# Mutating a nanobody against a lasso peptide chaperone

The target is a PqqD family chaperone from lasso peptide biosynthesis. Its binding site combines a hydrophobic patch formed largely by helices, an exposed strand and several acidic side chains.

Target sequence: MIRKQNISLHHTIVQGKGNIVSNMDGEKVMLSIQNGKYYNLGEMGGTIWDFIENPTSVTQLVAALISEYEVEQSTCEEQVISFLELLLEENLVEIVEGRNK

Starting nanobody: QVQLQESGGGLVQPGGSLRLSCAASGFTISGTAMYWVRQAPEKGLEWVSTIRRKGGGTFYKDSVKGRFTVSRDNAKNTLYLQMNSLKPEDAAQYYCAKRNPLSIIRTWDDLSRGQGTQVTVSS

Co-folded model of the target and the binder:
Amino acid sequence: MIRKQNISLHHTIVQGKGNIVSNMDGEKVMLSIQNGKYYNLGEMGGTIWDFIENPTSVTQLVAALISEYEVEQSTCEEQVISFLELLLEENLVEIVEGRNK
Amino acid sequence: QVQLQESGGGLVQPGGSLRLSCAASGFTISGTAMYWVRQAPEKGLEWVSTIRRKGGGTFYKDSVKGRFTVSRDNAKNTLYLQMNSLKPEDAAQYYCAKRNPLSIIRTWDDLSRGQGTQVTVSS
């Protein structure tokens, strides 16, 4: 299956609804009732999940993570985008249109 | 390159003890969560124990609490599992494992693990 990238730095991401989430000793664990699956997002993935409780741009996520984890900019961008694309593929997050009145 | 090498398995009688070791290279074990998982014949991988990155504590499957202790020696970059009061249901191939950064784990097969070490419990 050939796939083009679906998420970019200017996209705004927010948590999808309907998931049961708990913090198991610093790791974020999630049950998707719709998918019938458990997901362990880990510590860093859990930090991302918490940031996107409210709509947050990928650029803002990267900036926050670099500040906390001391990772290189372009590496962080690639890893965050890949992680968010996995969540999007599982319908766990949503891309939010940035313009509304 | 990341490598994990388990050792210390063997044959033991019920009630006996074993200490498993996992030598790690290519990363620092104190900087990530480390896991022990096991697989009995004709069964899937099951979680046994977690030790969180530095300062985060240790956690165990209910059936091994009080009998197993996970630990690590950061100077040797080595993870351990002390197994006491072993039971026949503990017989399995034991693996140490790590999480890849920014990964989603759906099953324990998603973790990076070594070749494993066999624990056999028989009278």

Numbering runs sequentially along each chain rather than by an antibody scheme, and residues belong to the nanobody unless identified as the target's. All structures and changes in binding are computational predictions, unconfirmed by measurement.

In the starting model, the CDR3 loop covers the patch and the strand, while CDR1 and CDR2 meet acidic residues. Each step is compared with the current lead, the best design so far.

## Step 1: Y35G+I105L

Y35 in CDR1 hydrogen bonds to target E27, and I105 in CDR3 pairs backbone to backbone with target N40. Given Y35G+I105L, the model expects diminished binding, and the pair is dropped.

The variant has no reliable pose. Glycine cannot supply the tyrosine's hydrogen bond, and leucine favors an extended backbone less than isoleucine does, so either could contribute.

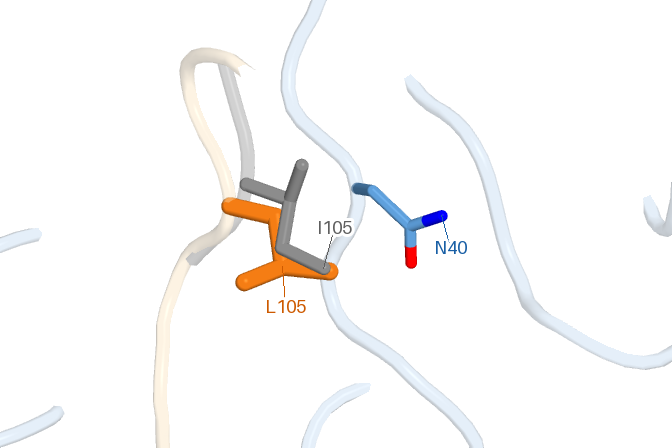
I105L beside target N40, with the old side chain gray, the new one orange and the target blue. Each close-up shows one of several predicted models, with close polar atoms joined by dashes; the discussion ignores those that don't recur across predictions.

## Step 2: L102K

Here L102K is examined, at a CDR3 leucine nestled among target M44, I48, Q79, V80 and F83. Predicted binding is diminished by it, so leucine stays.

The new contacts are uncertain, but burying a charge in such nonpolar surroundings is probably costly.

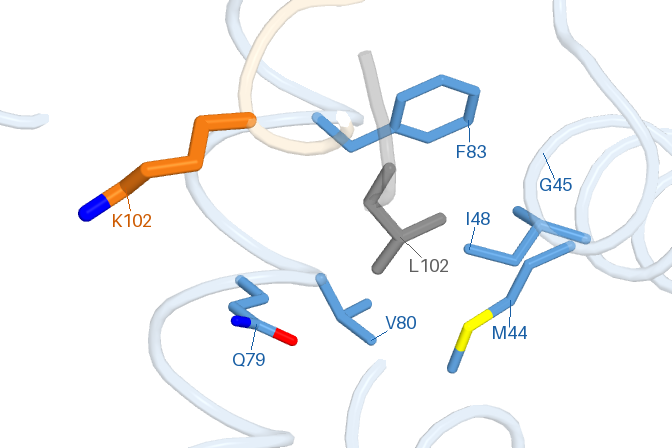
L102K laid onto the earlier pose, among target M44, I48, Q79, V80 and F83.

## Step 3: R99S+I105N

R99 in CDR3 hydrogen bonds to the side chain and backbone of target N40 and rests against target G42. I105 holds the same strand through its backbone. For R99S+I105N, the prediction is weaker binding than the current lead.

No dependable complex emerges. Serine is probably too short to replace arginine's bonds, although its effect cannot be separated from the asparagine's.

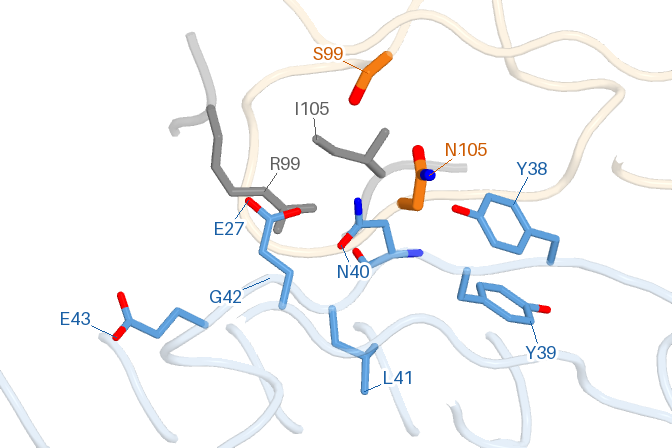
R99S+I105N near target E27 and the stretch from Y38 to E43.

## Step 4: L102F+I105L

L102 occupies the hydrophobic patch, and I105 pairs with target N40. Given L102F+I105L, the model expects binding to fall.

The nanobody cannot be placed with confidence. Both replacements are nonpolar, which suggests that shape matters at one or both positions.

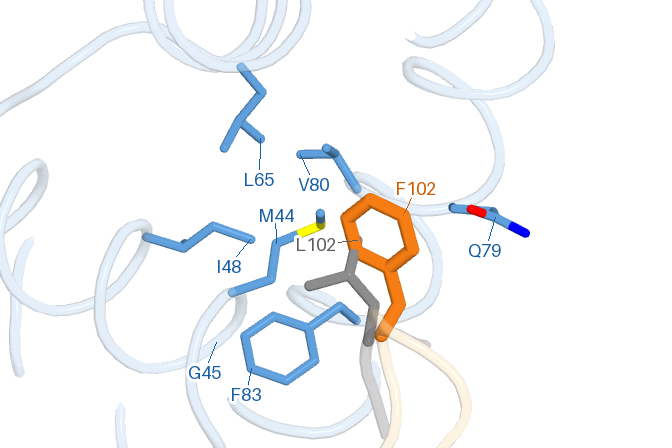
L102F among target M44, I48, L65, V80 and F83.

## Step 5: R52Q+R99Y

R52Q+R99Y replaces two arginines: R52 in CDR2, which grazes target D25 and G26, and R99, which bonds to target N40. Modelled binding is diminished by the pair.

The resulting geometry is unresolved. Losing positive charge beside an acidic surface is a plausible cause, as is disturbing the bonds to the strand.

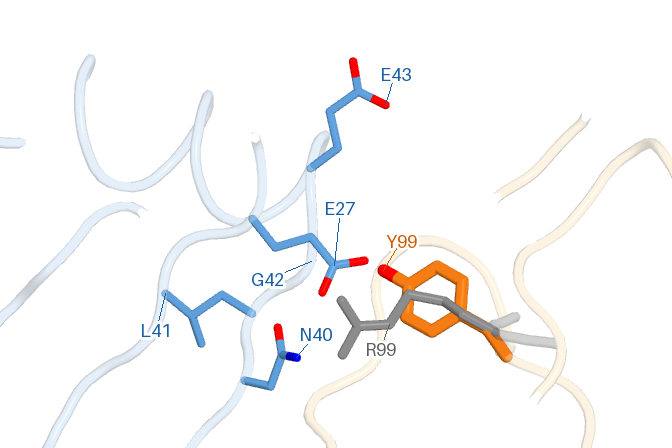
R99Y near target E27, N40, G42 and E43.

## Step 6: I104W

I104 in CDR3 lies against target Y39, L41, F83, L86 and L87. For I104W, the prediction is binding about level with the current lead, which is retained.

A larger hydrophobic residue may be tolerated here, but without a trustworthy pose its fit is unknown.

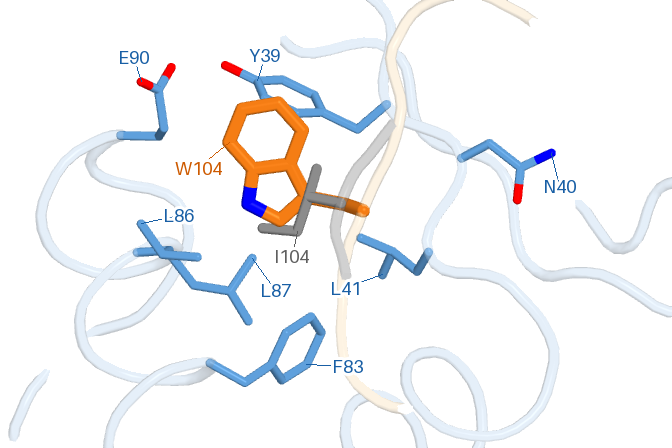
I104W beside target Y39, L41, F83, L86 and L87.

## Step 7: R106W

R106 in CDR3 forms a salt bridge with target E90 while sitting near the positive charge of target K37. Given R106W, the model expects reduced binding.

The indole's placement is uncertain. Losing the salt bridge may cost more than relieving the repulsion gains.

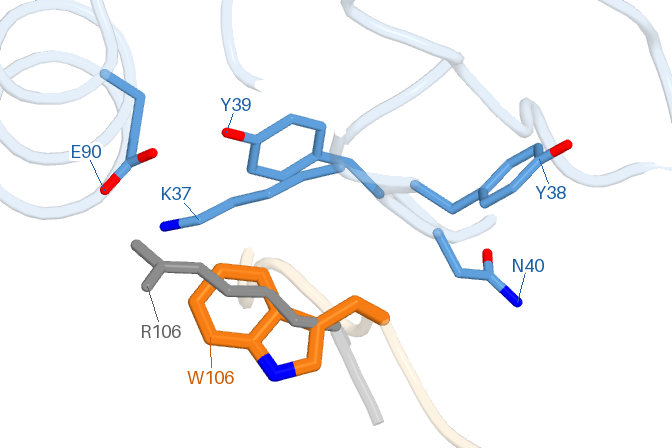
R106W near target K37, Y39 and E90.

## Step 8: A33I+S103N

Here A33I+S103N is examined. A33 in CDR1 only brushes target E27, and S103 in CDR3 skims target N40, L41 and F83. Computed binding is diminished, leaving the starting design as the current lead.

The variant settles into no clear pose, and the faint original contacts do not explain the loss.

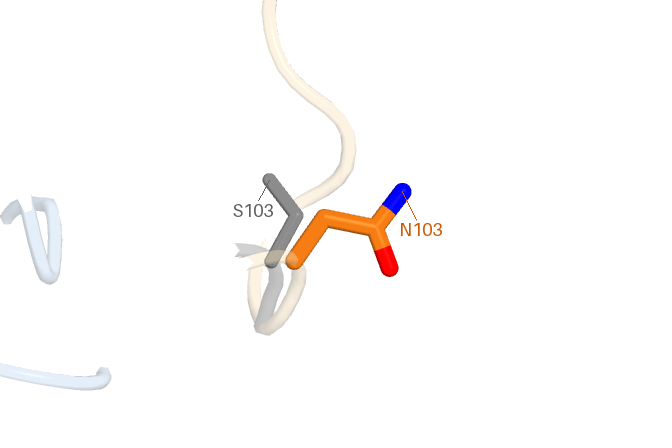
S103N, with no target residue close enough to draw.

## Step 9: T32A+G57T

Neither T32 in CDR1 nor G57 in CDR2 has a steady contact with the target. For T32A+G57T, the prediction is greatly improved binding, and both mutations enter the current lead.

The new residues also lack steady contacts, but the interface shifts. Framework W47 meets target D25, F59 reaches target G26, and K54 forms a salt bridge with target E70. R53 loses its bridge to target E43, which now pairs with R52. An indirect effect on loop conformation is plausible, though neither mutation can be credited alone.

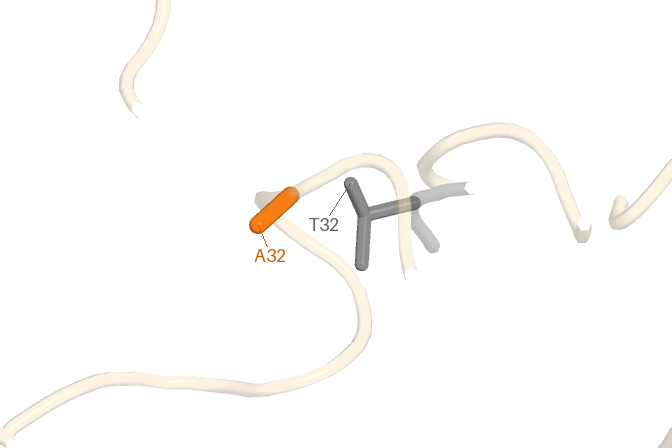
T32A, with no target residue within drawing range.

## Step 10: R52N+F59Y

Besides its bridge to target E43, R52 now hydrogen bonds to the backbone of target G26. F59 in CDR2 covers target D25 and G26. Given R52N+F59Y, the model expects weaker binding, and neither is kept.

Y59 preserves the ring's contacts, whereas N52 scarcely reaches target E43. The lost arginine interactions are therefore the likelier cause.

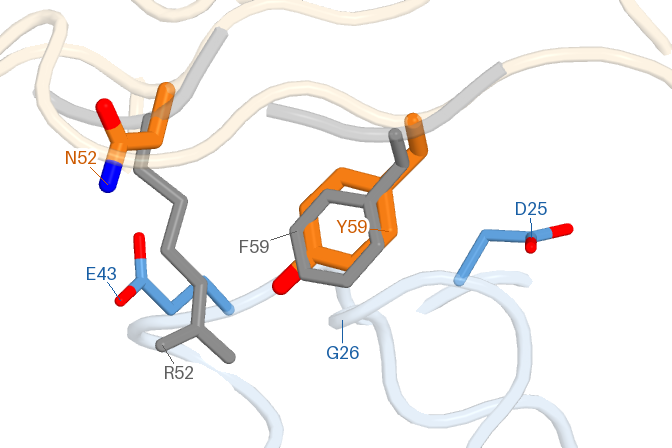
R52N+F59Y beside target D25, G26 and E43.

## Step 11: R99K+P101N

R99K+P101N alters two CDR3 residues. R99 bonds to target N40 and now also bridges to target E27, while P101 lightly touches target M44 and Q79. Predicted binding is sharply diminished.

No reliable pose remains. Lysine keeps the charge but lacks arginine's planar array of hydrogen bond donors, and removing proline may loosen the loop.

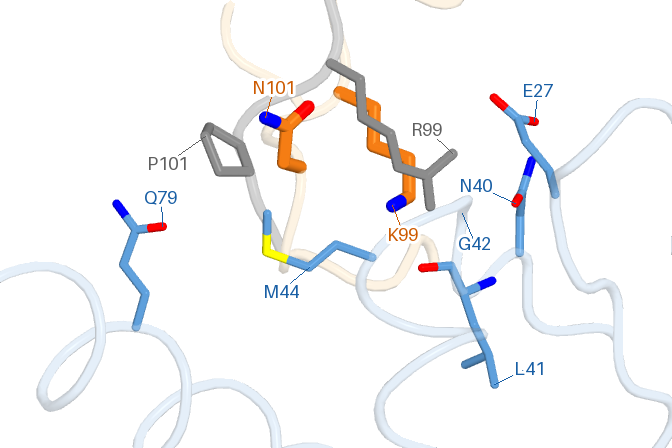
R99K+P101N near target E27, N40, M44 and Q79.

## Step 12: R53W+I104G

R53 in CDR2 leans on target M44 and Y69, and I104 covers the surface around target L41 and F83. For R53W+I104G, the prediction is far weaker binding than the current lead.

The bound arrangement is uncertain. Glycine presumably leaves the hydrophobic surface uncovered, and tryptophan may add crowding in CDR2.

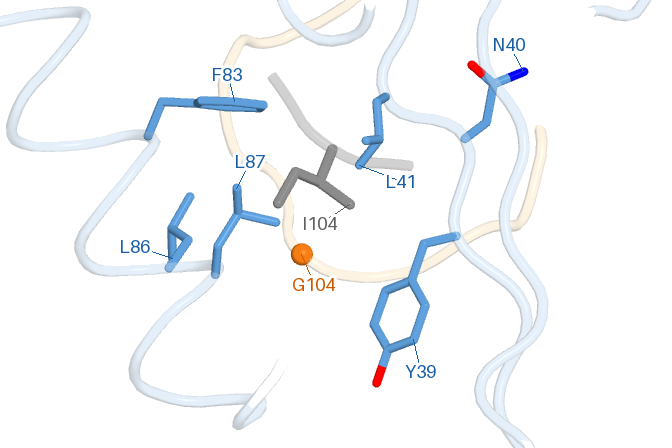
I104G laid onto the earlier pose, beside target Y39, L41, F83, L86 and L87.

## Step 13: R52K+I104T

R52 engages target G26 and E43, while I104 sits against aromatic and leucine side chains of the target. Given R52K+I104T, the model expects a large loss of binding.

It offers no convincing complex. Threonine would bring a hydroxyl onto a nonpolar surface, and lysine may not reach both of the arginine's partners.

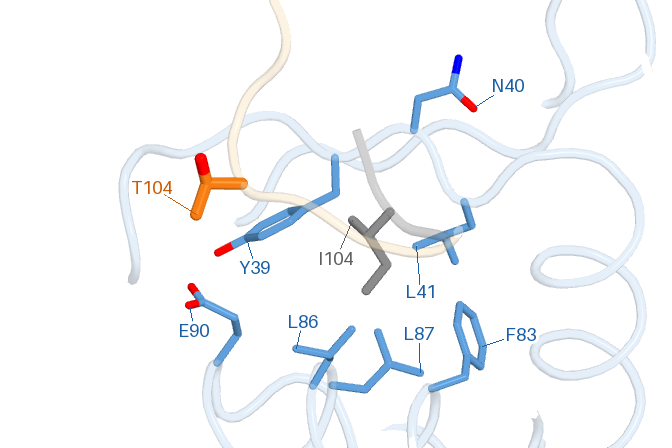
I104T laid onto the earlier pose, near target Y39, L41, F83 and L87.

## Step 14: R53I+I105Y

Here R53I+I105Y is examined. R53 contacts target M44 and Y69, and I105 both touches target N40 and pairs with its backbone. Modelled binding is diminished, so the pair is set aside.

I53 contacts target E43 and Y69, the backbones of I53 and K54 bond to target E43, and K54 switches its salt bridge from target E70 to E68. However, Y105 loses the backbone bond to target N40, and R99 loses its bridge to target E27. The CDR3 losses seem to outweigh the CDR2 gains.

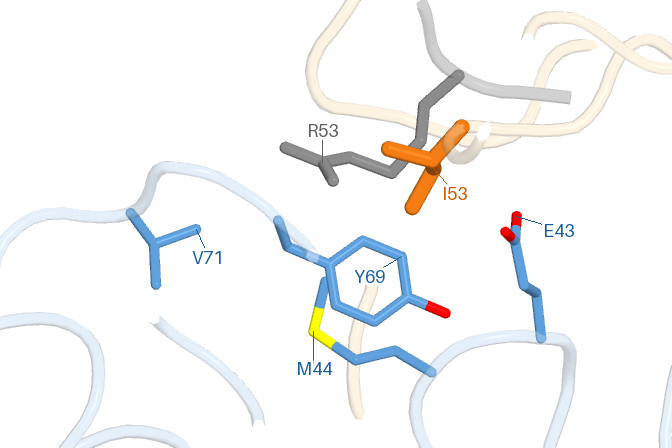
R53I beside target E43, M44, Y69 and V71.

## Step 15: S103H+D110E

S103 skims target N40, L41 and F83, while D110, also in CDR3, makes no lasting contact. For S103H+D110E, the prediction is improved binding, and both are carried forward.

H103 only grazes target N40 and L41, E110 finds no steady partner, and R99 loses its packing against target G42. These contacts do not explain the gain.

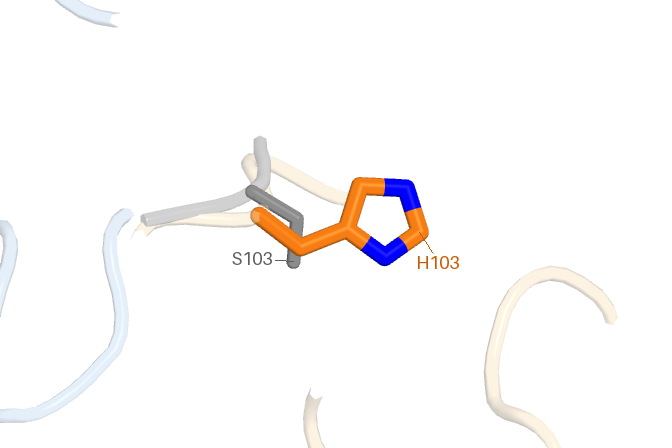
S103H, with no target residue near enough to show.

## Step 16: F59R+I105V

F59 rests on target D25 and G26, and I105 holds target N40. Given F59R+I105V, the model expects greatly diminished binding.

The new contacts cannot be assigned. Arginine may be a poor substitute for a ring lying against the target loop, even beside an aspartate, though valine could share the blame.

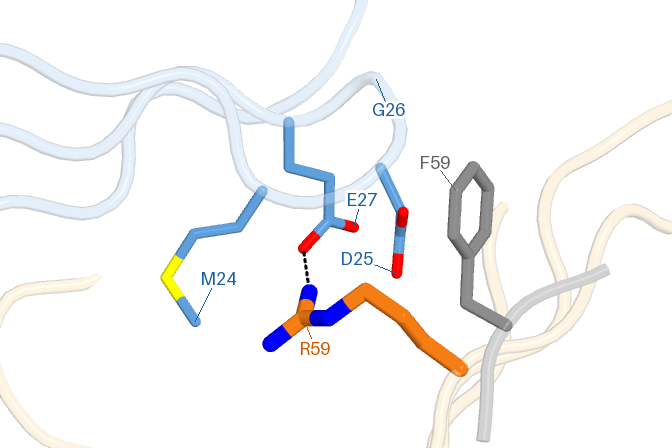
F59R beside target M24, D25, G26 and E27.

## Step 17: I104V+R106E

I104V+R106E shortens one side chain and reverses the charge of another. I104 now contacts target Y39, L41, F83 and L87, and R106 presses against the similarly charged target K37. Computed binding is reduced, and the current lead stands.

E106 forms a salt bridge with target K37, while V104 keeps most partners but trades target L87 for L86. Valine may fill the surface less well, or the new bridge may be worth little in an exposed position.

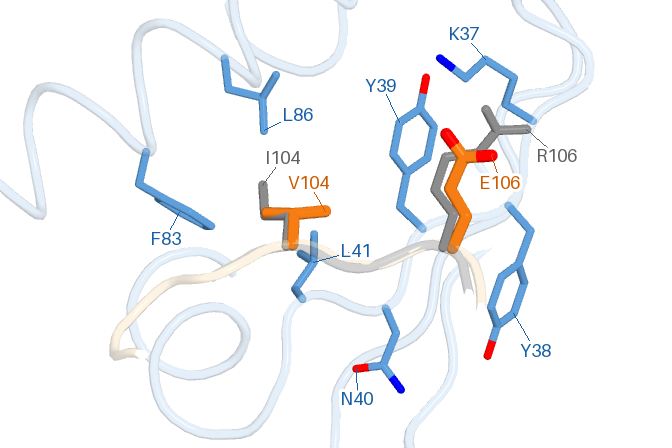
I104V+R106E near target K37, Y39, L41, F83 and L86.

## Step 18: K54R+L102V

In the current lead, K54 in CDR2 has no stable partner, while L102 still sits among target M44, I48, Q79, V80 and F83. For K54R+L102V, the prediction is much weaker binding.

No pose is well supported. Valine probably falls short of the patch, although K54R is not tested separately.

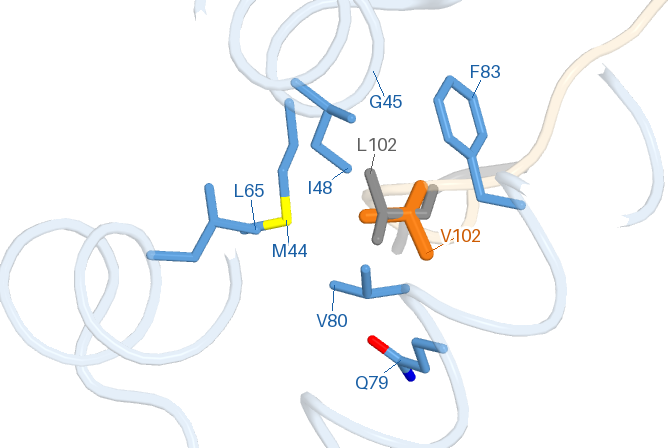
L102V among target M44, I48, Q79, V80 and F83.

## Step 19: R53I

R53 now packs only against target Y69. Given R53I alone, the model expects greatly improved binding, and the mutation is kept.

I53 lies against target E43, M44 and Y69. The backbones of I53 and K54 hydrogen bond to target E43, and K54 bridges to target E68. R52 exchanges its hydrogen bond to target G26 for packing. The compact nonpolar side chain probably lets CDR2 seat more closely. This also implicates I105Y in the loss at step 14, although that variant lacks S103H+D110E.

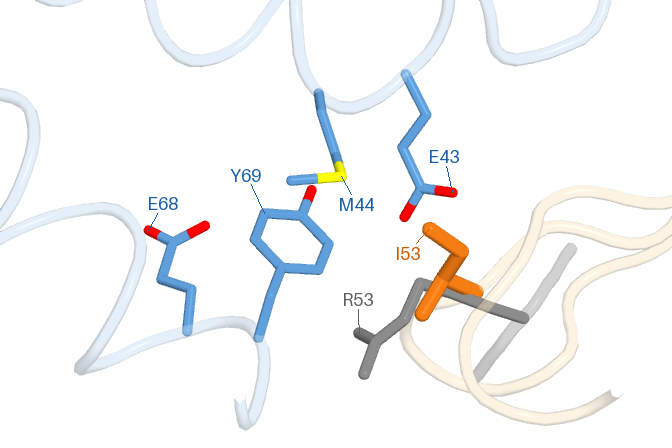
R53I beside target E43, M44, E68 and Y69.

## The final design: T32A+R53I+G57T+S103H+D110E

The best design combines steps 9, 15 and 19 and is predicted to bind far better than the start, with a confidently modelled interface.

Final nanobody: QVQLQESGGGLVQPGGSLRLSCAASGFTISGAAMYWVRQAPEKGLEWVSTIRIKGGTTFYKDSVKGRFTVSRDNAKNTLYLQMNSLKPEDAAQYYCAKRNPLHIIRTWDELSRGQGTQVTVSS

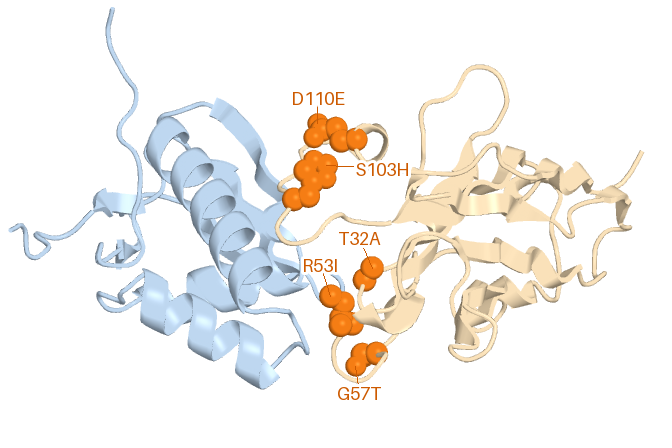
The final complex, with the target pale blue, the nanobody pale orange and side chains that differ from the start as orange spheres.

## What this target wants from a binder

In CDR3, the predictions favor leucine at 102 and a substantial hydrophobic residue at 104, where isoleucine serves and tryptophan brings no gain. They also favor R99 bonding to target E27 and N40, and I105 pairing with the backbone of target N40. Every replacement at 99 or 105 fares worse, though always alongside another mutation.

Around the acidic residues, the favored arrangement has Y35 bonding to target E27, the rings of W47 and F59 against target D25, and R52 and K54 bridging to target E43 and E68. Between those two charges, position 53 does better with isoleucine than arginine. The pairs A32 with T57 and H103 with E110 are favored despite little direct contact.

The predictions argue against charge at 102 and tryptophan at 106. On the less direct evidence of paired mutations, they also discourage reshaping L102, placing small or polar residues at 104, replacing the arginines at 52 and 99, and disturbing the backbone pairing at 105.